Mutations in a nanobody designed against a rhodanese domain-containing protein

A loop tyrosine, accompanied by phenylalanines and small aliphatic residues, distinguished the site examined here on a rhodanese domain-containing protein from Campylobacterota. The binder was a 122-residue nanobody. All structures and binding effects described below were predicted by computation, and none was measured in a laboratory.

Target sequence: MKKIIFIMMIGVSLMAQFKTISTSDVEQIVKDGKIAIIDIRRADEFKQYGTIKGSHKLTFFDSKGAYDIQKWMAKFTKIVKTKDTPFVLVCAHANRTKAVGRFLNENGYTNVQELDGGINYGWIDKGKKTVK

Starting nanobody: QVQLQESGGGLVQAGGSLRLSCAASGRTSSIVTMGWFRQAPGKEREFVAAVEFVDRRTYNADSVKGRFTISRDNAKNTVSLQMNSLKPEDTAVYYCAAAHSGRGYNTGYDYWGQGTQVTVSS

Backbone model:
């Protein structure tokens, strides 16, 4: 039997496609080291701006905006081993991660998160350290 | 293994409209692009329109720009092609296609439907 109160509140936003989490949440994730952070930017962006410590570099869109979901998922599933495994997506400004996160959630990933504002607004602009 | 089934073809007068649909079934979780191609008698098959699922971009061939609109219905794994202001030159067999790769132009398609006939009479 479904909980009526929960259904009525969730009927508007029952299953958010994925969660946007704060800079402080990601700082805690880095500190704990238990949840994968997956940076989907291009290699030139990694070299120029660095990454959040401990991030997996897994480019989704190439410089022309192209992607191959089979090749990307083959690498992604070595990091995120089950559809219930939590992980955090990062890109420059959270536009690419909104697209990819929505797609993953539609395909059964239940614990999809992204950094609010991406690494540029949500990390670097807030004075947080990156590694190269 | 993905199967594609087109529907909505038929005979229509010039200036009229048709809506084609393509339903995908089978192992569809890794399909990220669906599109439409057409082949008129005596011509090579040509690109018409595509939609990419991850970034939700759409593409149209110049010959149908402004007249045809591709759209996706996630709930039904269905892609539709709304064809308005039809011309006799639009007469062709229309094929649905699907791919594991994004970027509708210049991308190889992995699966093809059987085709549906569209005939535009003057």
């Amino acid at each position: 039997m479904k909980k009526i109160i929960f259904i009525m509140m969730i009927g508007v936003s029952l299953m958010a496609q994925f969660k946007t989490i704060s800079t402080s949440d990601v700082e805690q994730i880095v500190k704990d080291g238990k949840i994968a952070i997956i940076d989907i930017r291009r290699a030139d962006e990694f070299k120029q701006y660095g990454t959040i410590k401990g991030s997996h570099k897994l480019t989704f869109f190439d410089s022309k905006g192209a992607y191959d979901i089979q090749k990307w998922m083959a690498k992604f599933t070595k990091i995120v081993k089950t559809k219930d495994t939590p992980f955090v997506l990062v890109c420059a400004h959270a536009n690419r991660t909104k697209a990819v996160g929505r797609f993953l959630n539609e395909n059964g990933y239940t614990n999809v998160q992204e950094l609010d504002g991406g690494i540029n607004y949500g990390w670097i602009d807030k004075g947080k350290k990156t590694v190269k | 293994q993905v199967q594609l089934q087109e529907s909505g073809g038929g005979l229509v007068q010039a200036g009229g409209s048709l809506r084609l649909s393509c339903a995908a079934s089978g192992r569809t979780s890794s399909i990220v692009t669906m599109g439409w191609f057409r082949q008129a008698p005596g011509k090579e098959r040509e690109f018409v329109a595509a939609v990419e699922f991850v970034d939700r971009r759409t593409y149209n061939a110049d010959s149908v720009k402004g007249r045809f609109t591709i759209s996706r219905d996630n709930a039904k794994n269905t892609v539709s092609l709304q064809m308005n202001s039809l011309k006799p030159e639009d007469t062709a067999v229309y094929y649905c296609a699907a791919a594991h790769s994004g970027r509708g132009y210049n991308t190889g398609y992995d699966y093809w439907g059987q085709g549906t006939q569209v005939t535009v009479s003057s």

Numbering ran sequentially along each chain, without an antibody scheme. The site comprised target loop residues F60, F61 and K64 to D68, together with helical residues including I69, Q70, A99, V100, R102, F103 and E106. All mutations were in the nanobody, whose binding loops are called CDR1, CDR2 and CDR3. Each design was made from and compared with the reference, meaning the best design so far, and its mutations were kept only if it became the new reference.

1. H100→L and R103→K altered CDR3, where H100 had formed a backbone hydrogen bond with target I69 and rested on Q70, while R103 had lain against target K64 and A66. The design was predicted to bind far worse. K103 formed a salt bridge with target D68, and binder E52 gained a hydrogen bond to target Y67, but L100 only grazed target I69 and Q70. The new polar contacts apparently could not replace those lost.

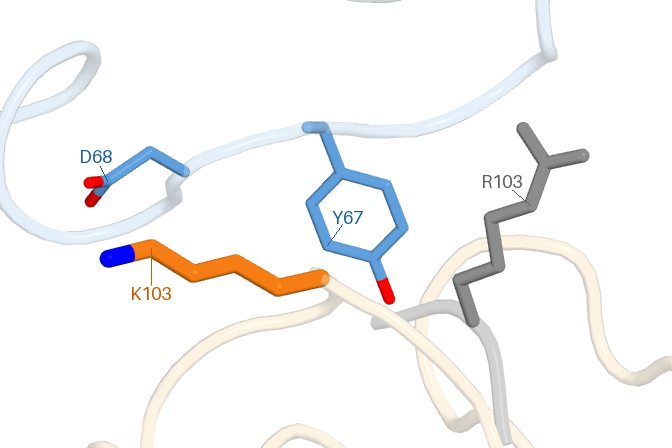
R103→K near target Y67 and D68, with the old binder laid onto the new pose; close-ups show the old side chain in gray, the new in orange and target residues in blue. Here and below, any dashes link polar atoms that lie close in one sampled model; the text follows the consensus of the predictions, so the two can differ.

2. V54→D was combined with G102→V. In CDR2, V54 had nestled among target F60, Y67, A99, V100 and F103, and in CDR3, G102 had hydrogen-bonded to target Y67, backbone to backbone. The pair was predicted to be severely damaging, and no reliable binding pose emerged. Burying a carboxylate among nonpolar groups and crowding a close backbone contact were both plausible causes.

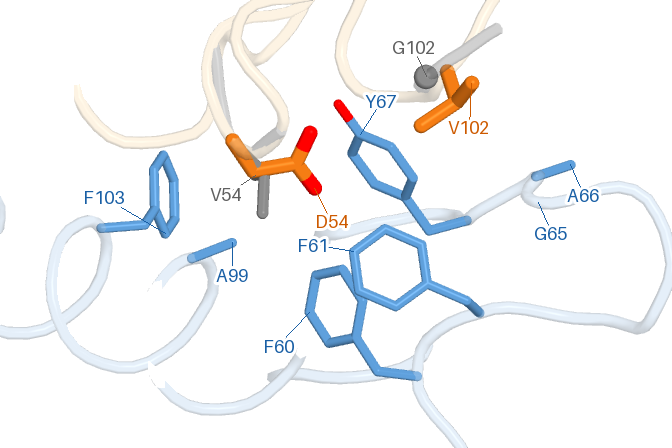
V54→D and G102→V laid onto the earlier design's pose, near target F60, Y67, A99 and F103.

3. F53→T replaced a CDR2 ring that had only brushed target Y67, and G102→A added a methyl group beside the backbone bond to that tyrosine. Predicted binding was much worse, and the nanobody could not be placed with confidence. The loops may have depended on the ring for support or on glycine for its conformational freedom.

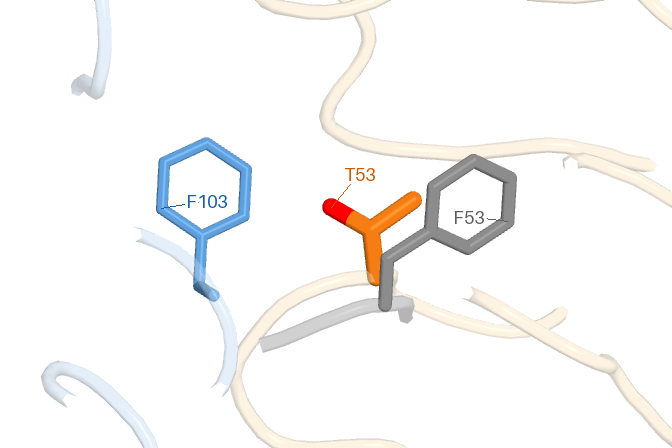
F53→T beside target F103.

4. V54→I enlarged the residue in the target's hydrophobic patch around F60 and F103, and R103→W put an indole where arginine had met target K64 and A66. This design was predicted to bind far worse. Its pose was too uncertain to interpret, leaving excess bulk at either position as a conjecture.

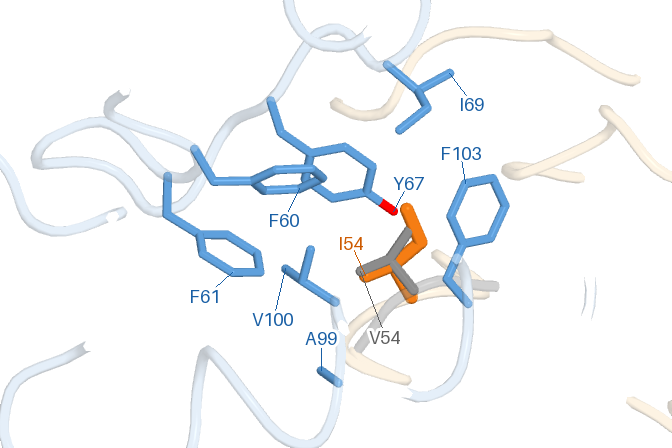
V54→I among target F60, Y67, A99, V100 and F103.

5. D55→P changed a CDR2 residue that had made only glancing contact with target F61, Y67 and A99. The mutation was predicted to be damaging. Proline hardly reached target F61 and A99, and although the backbone of binder V54 gained a hydrogen bond to target Y67, binder R103 left target A66. Proline may have constrained the loop without adding useful packing.

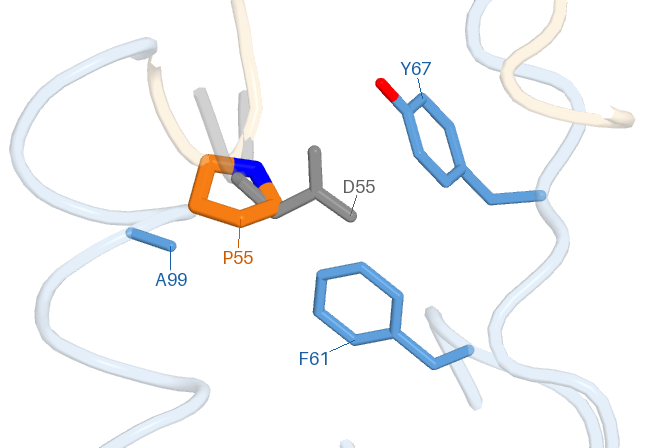
D55→P near target F61, Y67 and A99.

6. S30→K in CDR1 accompanied F53→G. S30 had skimmed target I69 and Q70, and F53 had skimmed target Y67. Binding was predicted to be far worse, with no dependable pose. As in design 3, losing F53 may have unsettled CDR2, although the lysine could also have contributed.

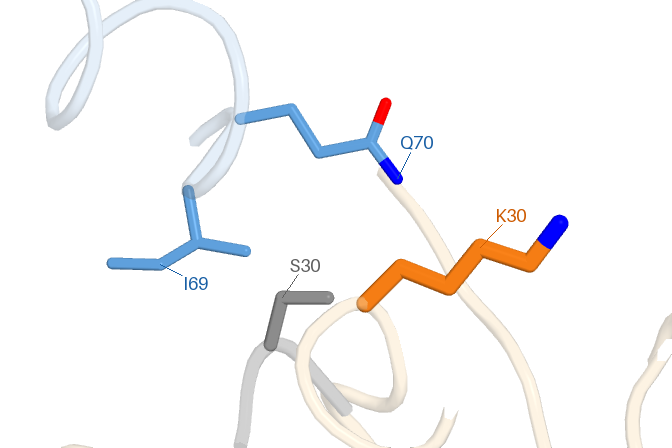
S30→K near target I69 and Q70.

7. D55→L replaced the aspartate at the fringe of target F61, Y67 and A99. The design was predicted to bind better and became the reference. L55 packed against target F61, and binder E52 gained a hydrogen bond to target Y67. Leucine probably suited this nonpolar edge because it carried no charge and reached a ring that aspartate and proline had scarcely met.

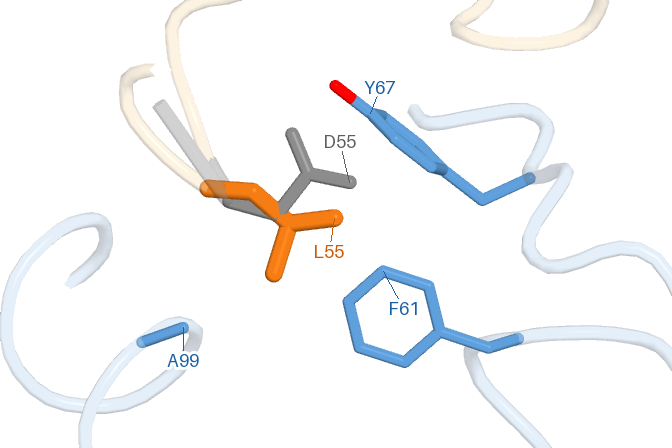
D55→L near target F61, Y67 and A99.

8. F53→N and L55→Y changed residues that, in the new reference, had rested on target F103 and F61, respectively. Together they were predicted to be damaging. Y55 still met target F61 and added A99, whereas N53 made only faint contact with target Y67, F103 and E106. Lost aromatic packing at position 53 was a likely cause, though a cost from the larger tyrosine was not excluded.

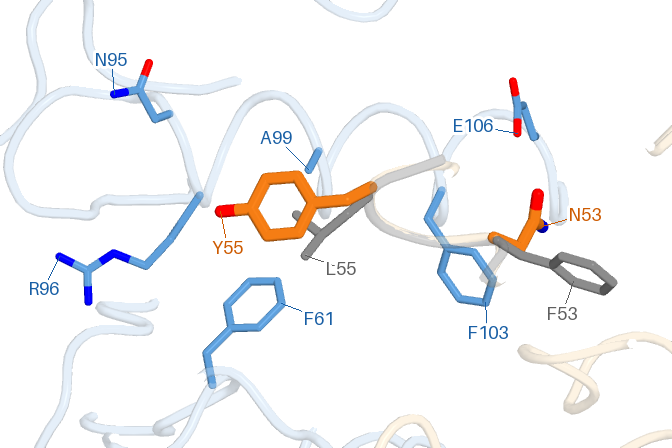
L55→Y and F53→N near target F61, A99, F103 and E106.

9. V54→A shortened the side chain in the hydrophobic patch, and R56→Q neutralized a CDR2 arginine that had formed a salt bridge with target E106 while lying against the like-charged R102. The design was predicted to bind much worse and yielded no trustworthy pose. Any relief of repulsion was presumably outweighed by an underfilled patch, the missing salt bridge or both.

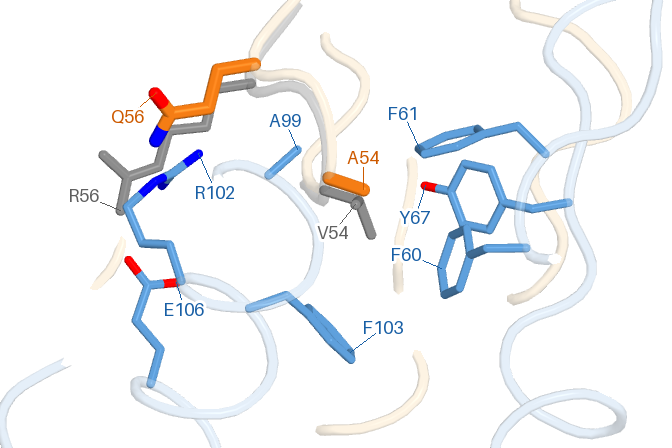
V54→A and R56→Q near target F60, Y67, R102, F103 and E106.

10. V32→P was paired with V54→I. V32, in CDR1, had touched target Y67, I69 and F103, adjoining the patch occupied by V54. Worse binding was predicted. P32 lost target F103, while I54 traded target V100 for F61 and made a backbone hydrogen bond to target R102. Binder S29 and N74 reached target N107 and E106, respectively, but binder G102 lost its bond to target Y67. These scattered changes suggested that the nanobody had shifted into a less favorable position.

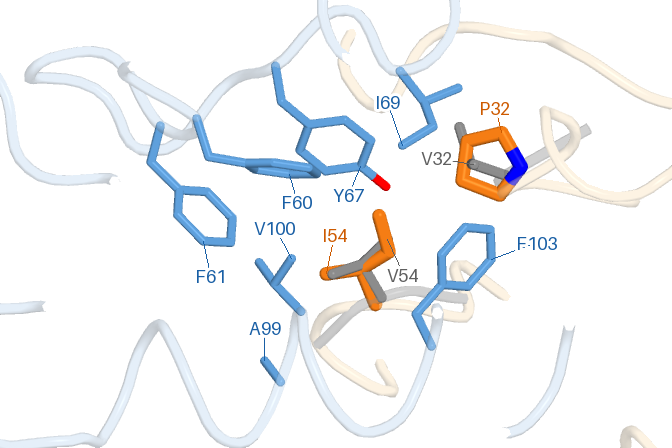
V54→I and V32→P near target F60, F61, Y67, I69 and F103.

11. E52→D shortened a CDR2 side chain that had packed against and hydrogen-bonded to target Y67, and S101→T enlarged a CDR3 residue that had scarcely reached target Y67 and D68. The pair was predicted to be advantageous and joined L55 in the reference. D52 preserved both interactions with the tyrosine, and T101 settled against target D68. The added packing may have explained the gain, although the shorter, less flexible acid could also have helped.

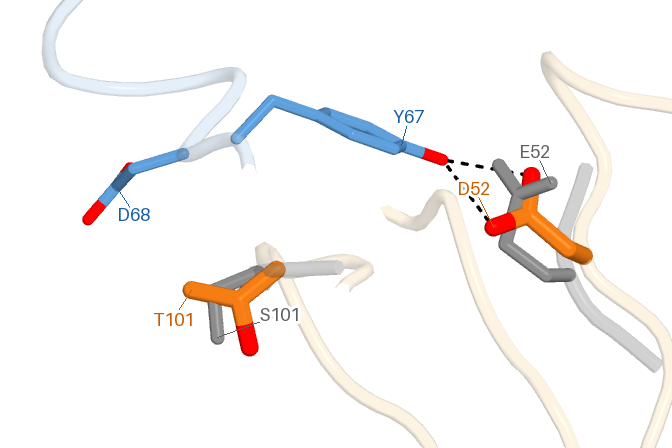
E52→D and S101→T beside target Y67 and D68.

12. V32→I added bulk where valine had met target Y67, I69 and F103, and T101→V replaced the hydroxyl of the residue resting on target D68 with a methyl. The result was predicted to bind far worse. Both positions kept their partners, but packing was lost between binder D52 and target Y67 and between binder V54 and target V100. Isoleucine may have pushed CDR2 outward, or valine may have been a poorer neighbor for the target's aspartate.

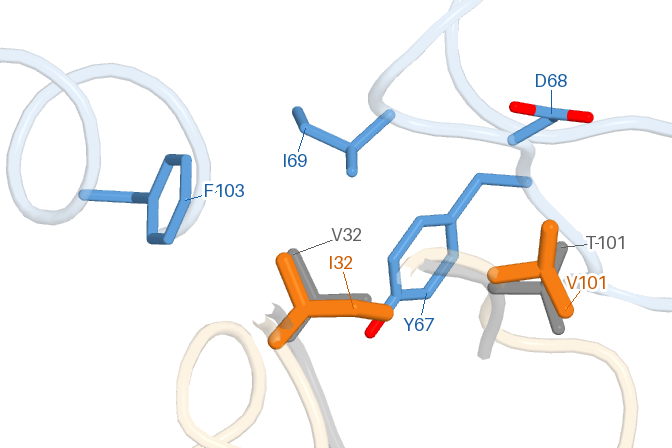
V32→I and T101→V near target Y67, D68, I69 and F103.

13. T101→S restored serine where threonine had contacted target D68, and T107→V changed a CDR3 residue with no persistent target contact. This combination was predicted to be damaging. S101 again only brushed target Y67 and D68, and V107 remained unengaged. The result agreed with a packing role for the T101 methyl group, without isolating it.

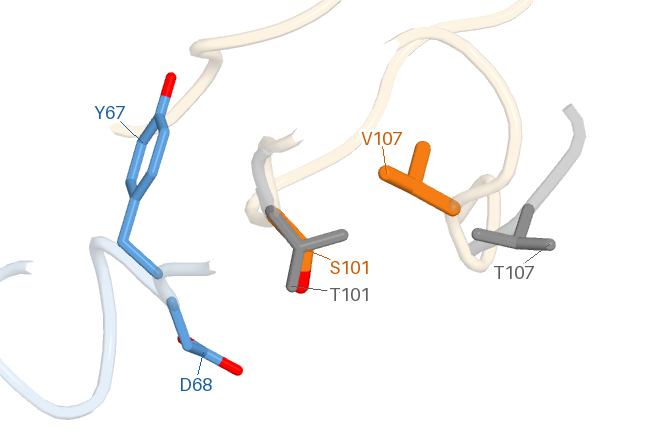
T101→S and T107→V, with target Y67 and D68.

14. D52→S and R103→K replaced the aspartate that had bonded to and packed against target Y67 and the arginine that had leaned on target A66. The design was predicted to bind worse. K103 maintained its contact, and S52 kept the hydrogen bond but not the packing, while binder V54 lost target F60 and V100. A hydrogen bond alone at position 52 may have been insufficient to seat CDR2.

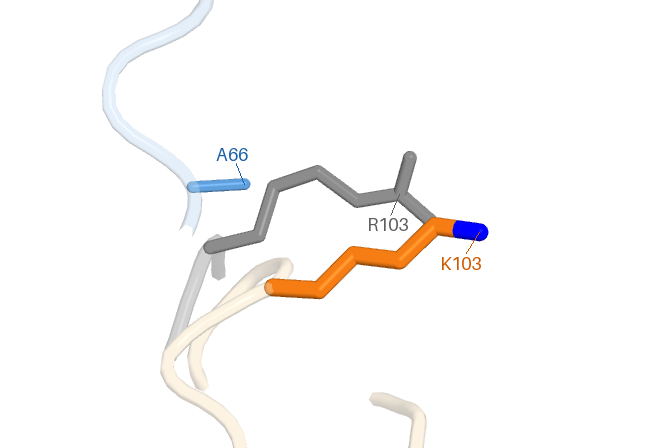
R103→K beside target A66.

15. V32→Y and G102→M enlarged the valine facing target Y67, I69 and F103 and the glycine bonded to the target's Y67 backbone. They were predicted to be strongly damaging. M102 kept that bond and added packing on the tyrosine, but Y32 lost contact with it. Binder V54 gained a backbone bond to target R102 yet left A99 and V100, and binder H100 lost its bond to target I69. The extra bulk seemed to have displaced neighboring parts of the interface.

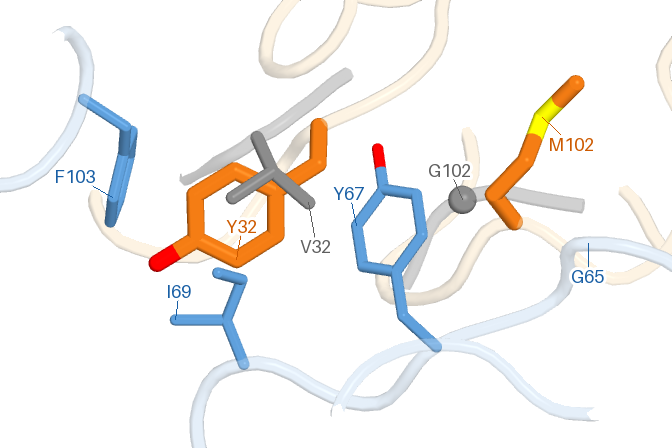
V32→Y and G102→M near target G65, Y67, I69 and F103.

16. V32→I and D52→H changed residues that had both lain against target Y67, with D52 also supplying a hydrogen bond. Far worse binding was predicted, and no convincing pose was found. Crowding around the tyrosine was possible, but there were no reliable contacts to confirm it.

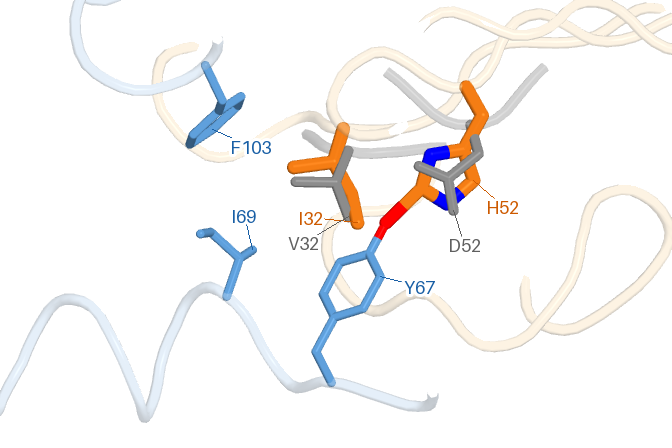
V32→I and D52→H near target Y67, I69 and F103.

17. L55→Y and G102→Y placed tyrosines where leucine had contacted target F61 and glycine had paired with the backbone of target Y67. The design was predicted to bind much worse. Y55 met target F61 and A99, and Y102 retained the backbone bond while packing against target Y67, although binder R103 lost target A66. The contacts did not explain so large a decline; strain from replacing glycine was one possibility.

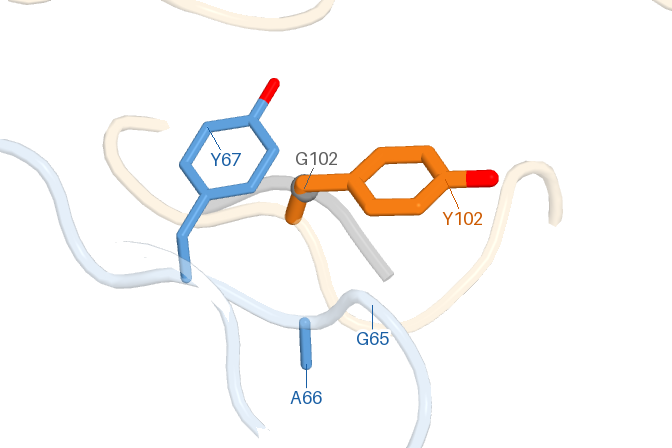
G102→Y near target G65, A66 and Y67.

18. S30→L replaced the serine that had grazed target I69 and Q70, and T107→K changed a threonine without a stable target partner. This design was predicted to bind better and became the reference. L30 packed against target I69 and Q70, whereas K107 made no lasting contact. Extending nonpolar packing onto the helix was the likelier explanation, although the mutations were not tested separately.

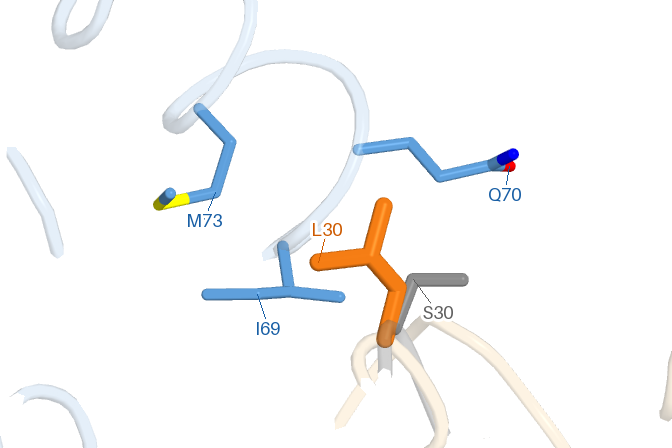
S30→L near target I69, Q70 and M73.

Design 18 was the best overall. It carried S30→L, E52→D, D55→L, S101→T and T107→K, had a confidently modelled interface and was predicted to bind far better than the starting nanobody.

Final nanobody: QVQLQESGGGLVQAGGSLRLSCAASGRTSLIVTMGWFRQAPGKEREFVAAVDFVLRRTYNADSVKGRFTISRDNAKNTVSLQMNSLKPEDTAVYYCAAAHTGRGYNKGYDYWGQGTQVTVSS

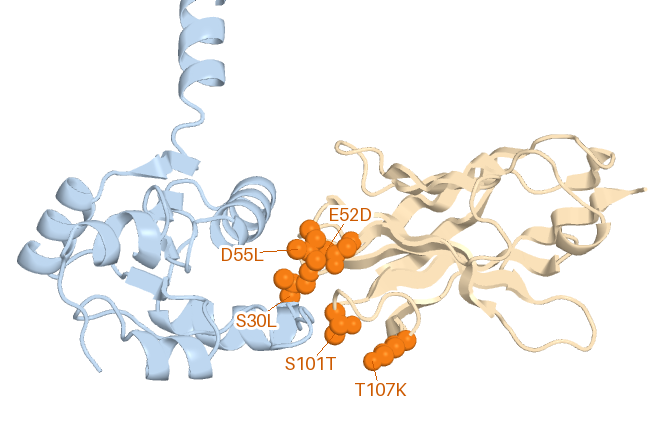
The final complex, with the target in pale blue, the binder in pale orange and side chains that differ from the start as orange spheres.

The predictions favored a closely fitted core around target Y67 and F103. Compact, branched valines at binder positions 32 and 54 occupied the hydrophobic surface, while a short acid at 52 both packed against and hydrogen-bonded to the tyrosine. Binder H100 and G102 paired with the backbone of target I69 and Y67, respectively. Arginine at 56 bridged to target E106, and arginine at 103 lay along target G65 and A66 while bonding to the backbone of K64.

Predicted gains accompanied added packing at the margins: leucine at 55 against target F61 and, less certainly, leucine at 30 against target I69 and Q70 and threonine at 101 against target D68. The predictions disfavored proline at 55 and every design that replaced binder V32, F53, V54 or G102, although these were only changed alongside another mutation. Overall, they favored preserving the small core residues, the ring at 53 and the backbone pairing, while extending loosely contacting edge residues with modest nonpolar bulk.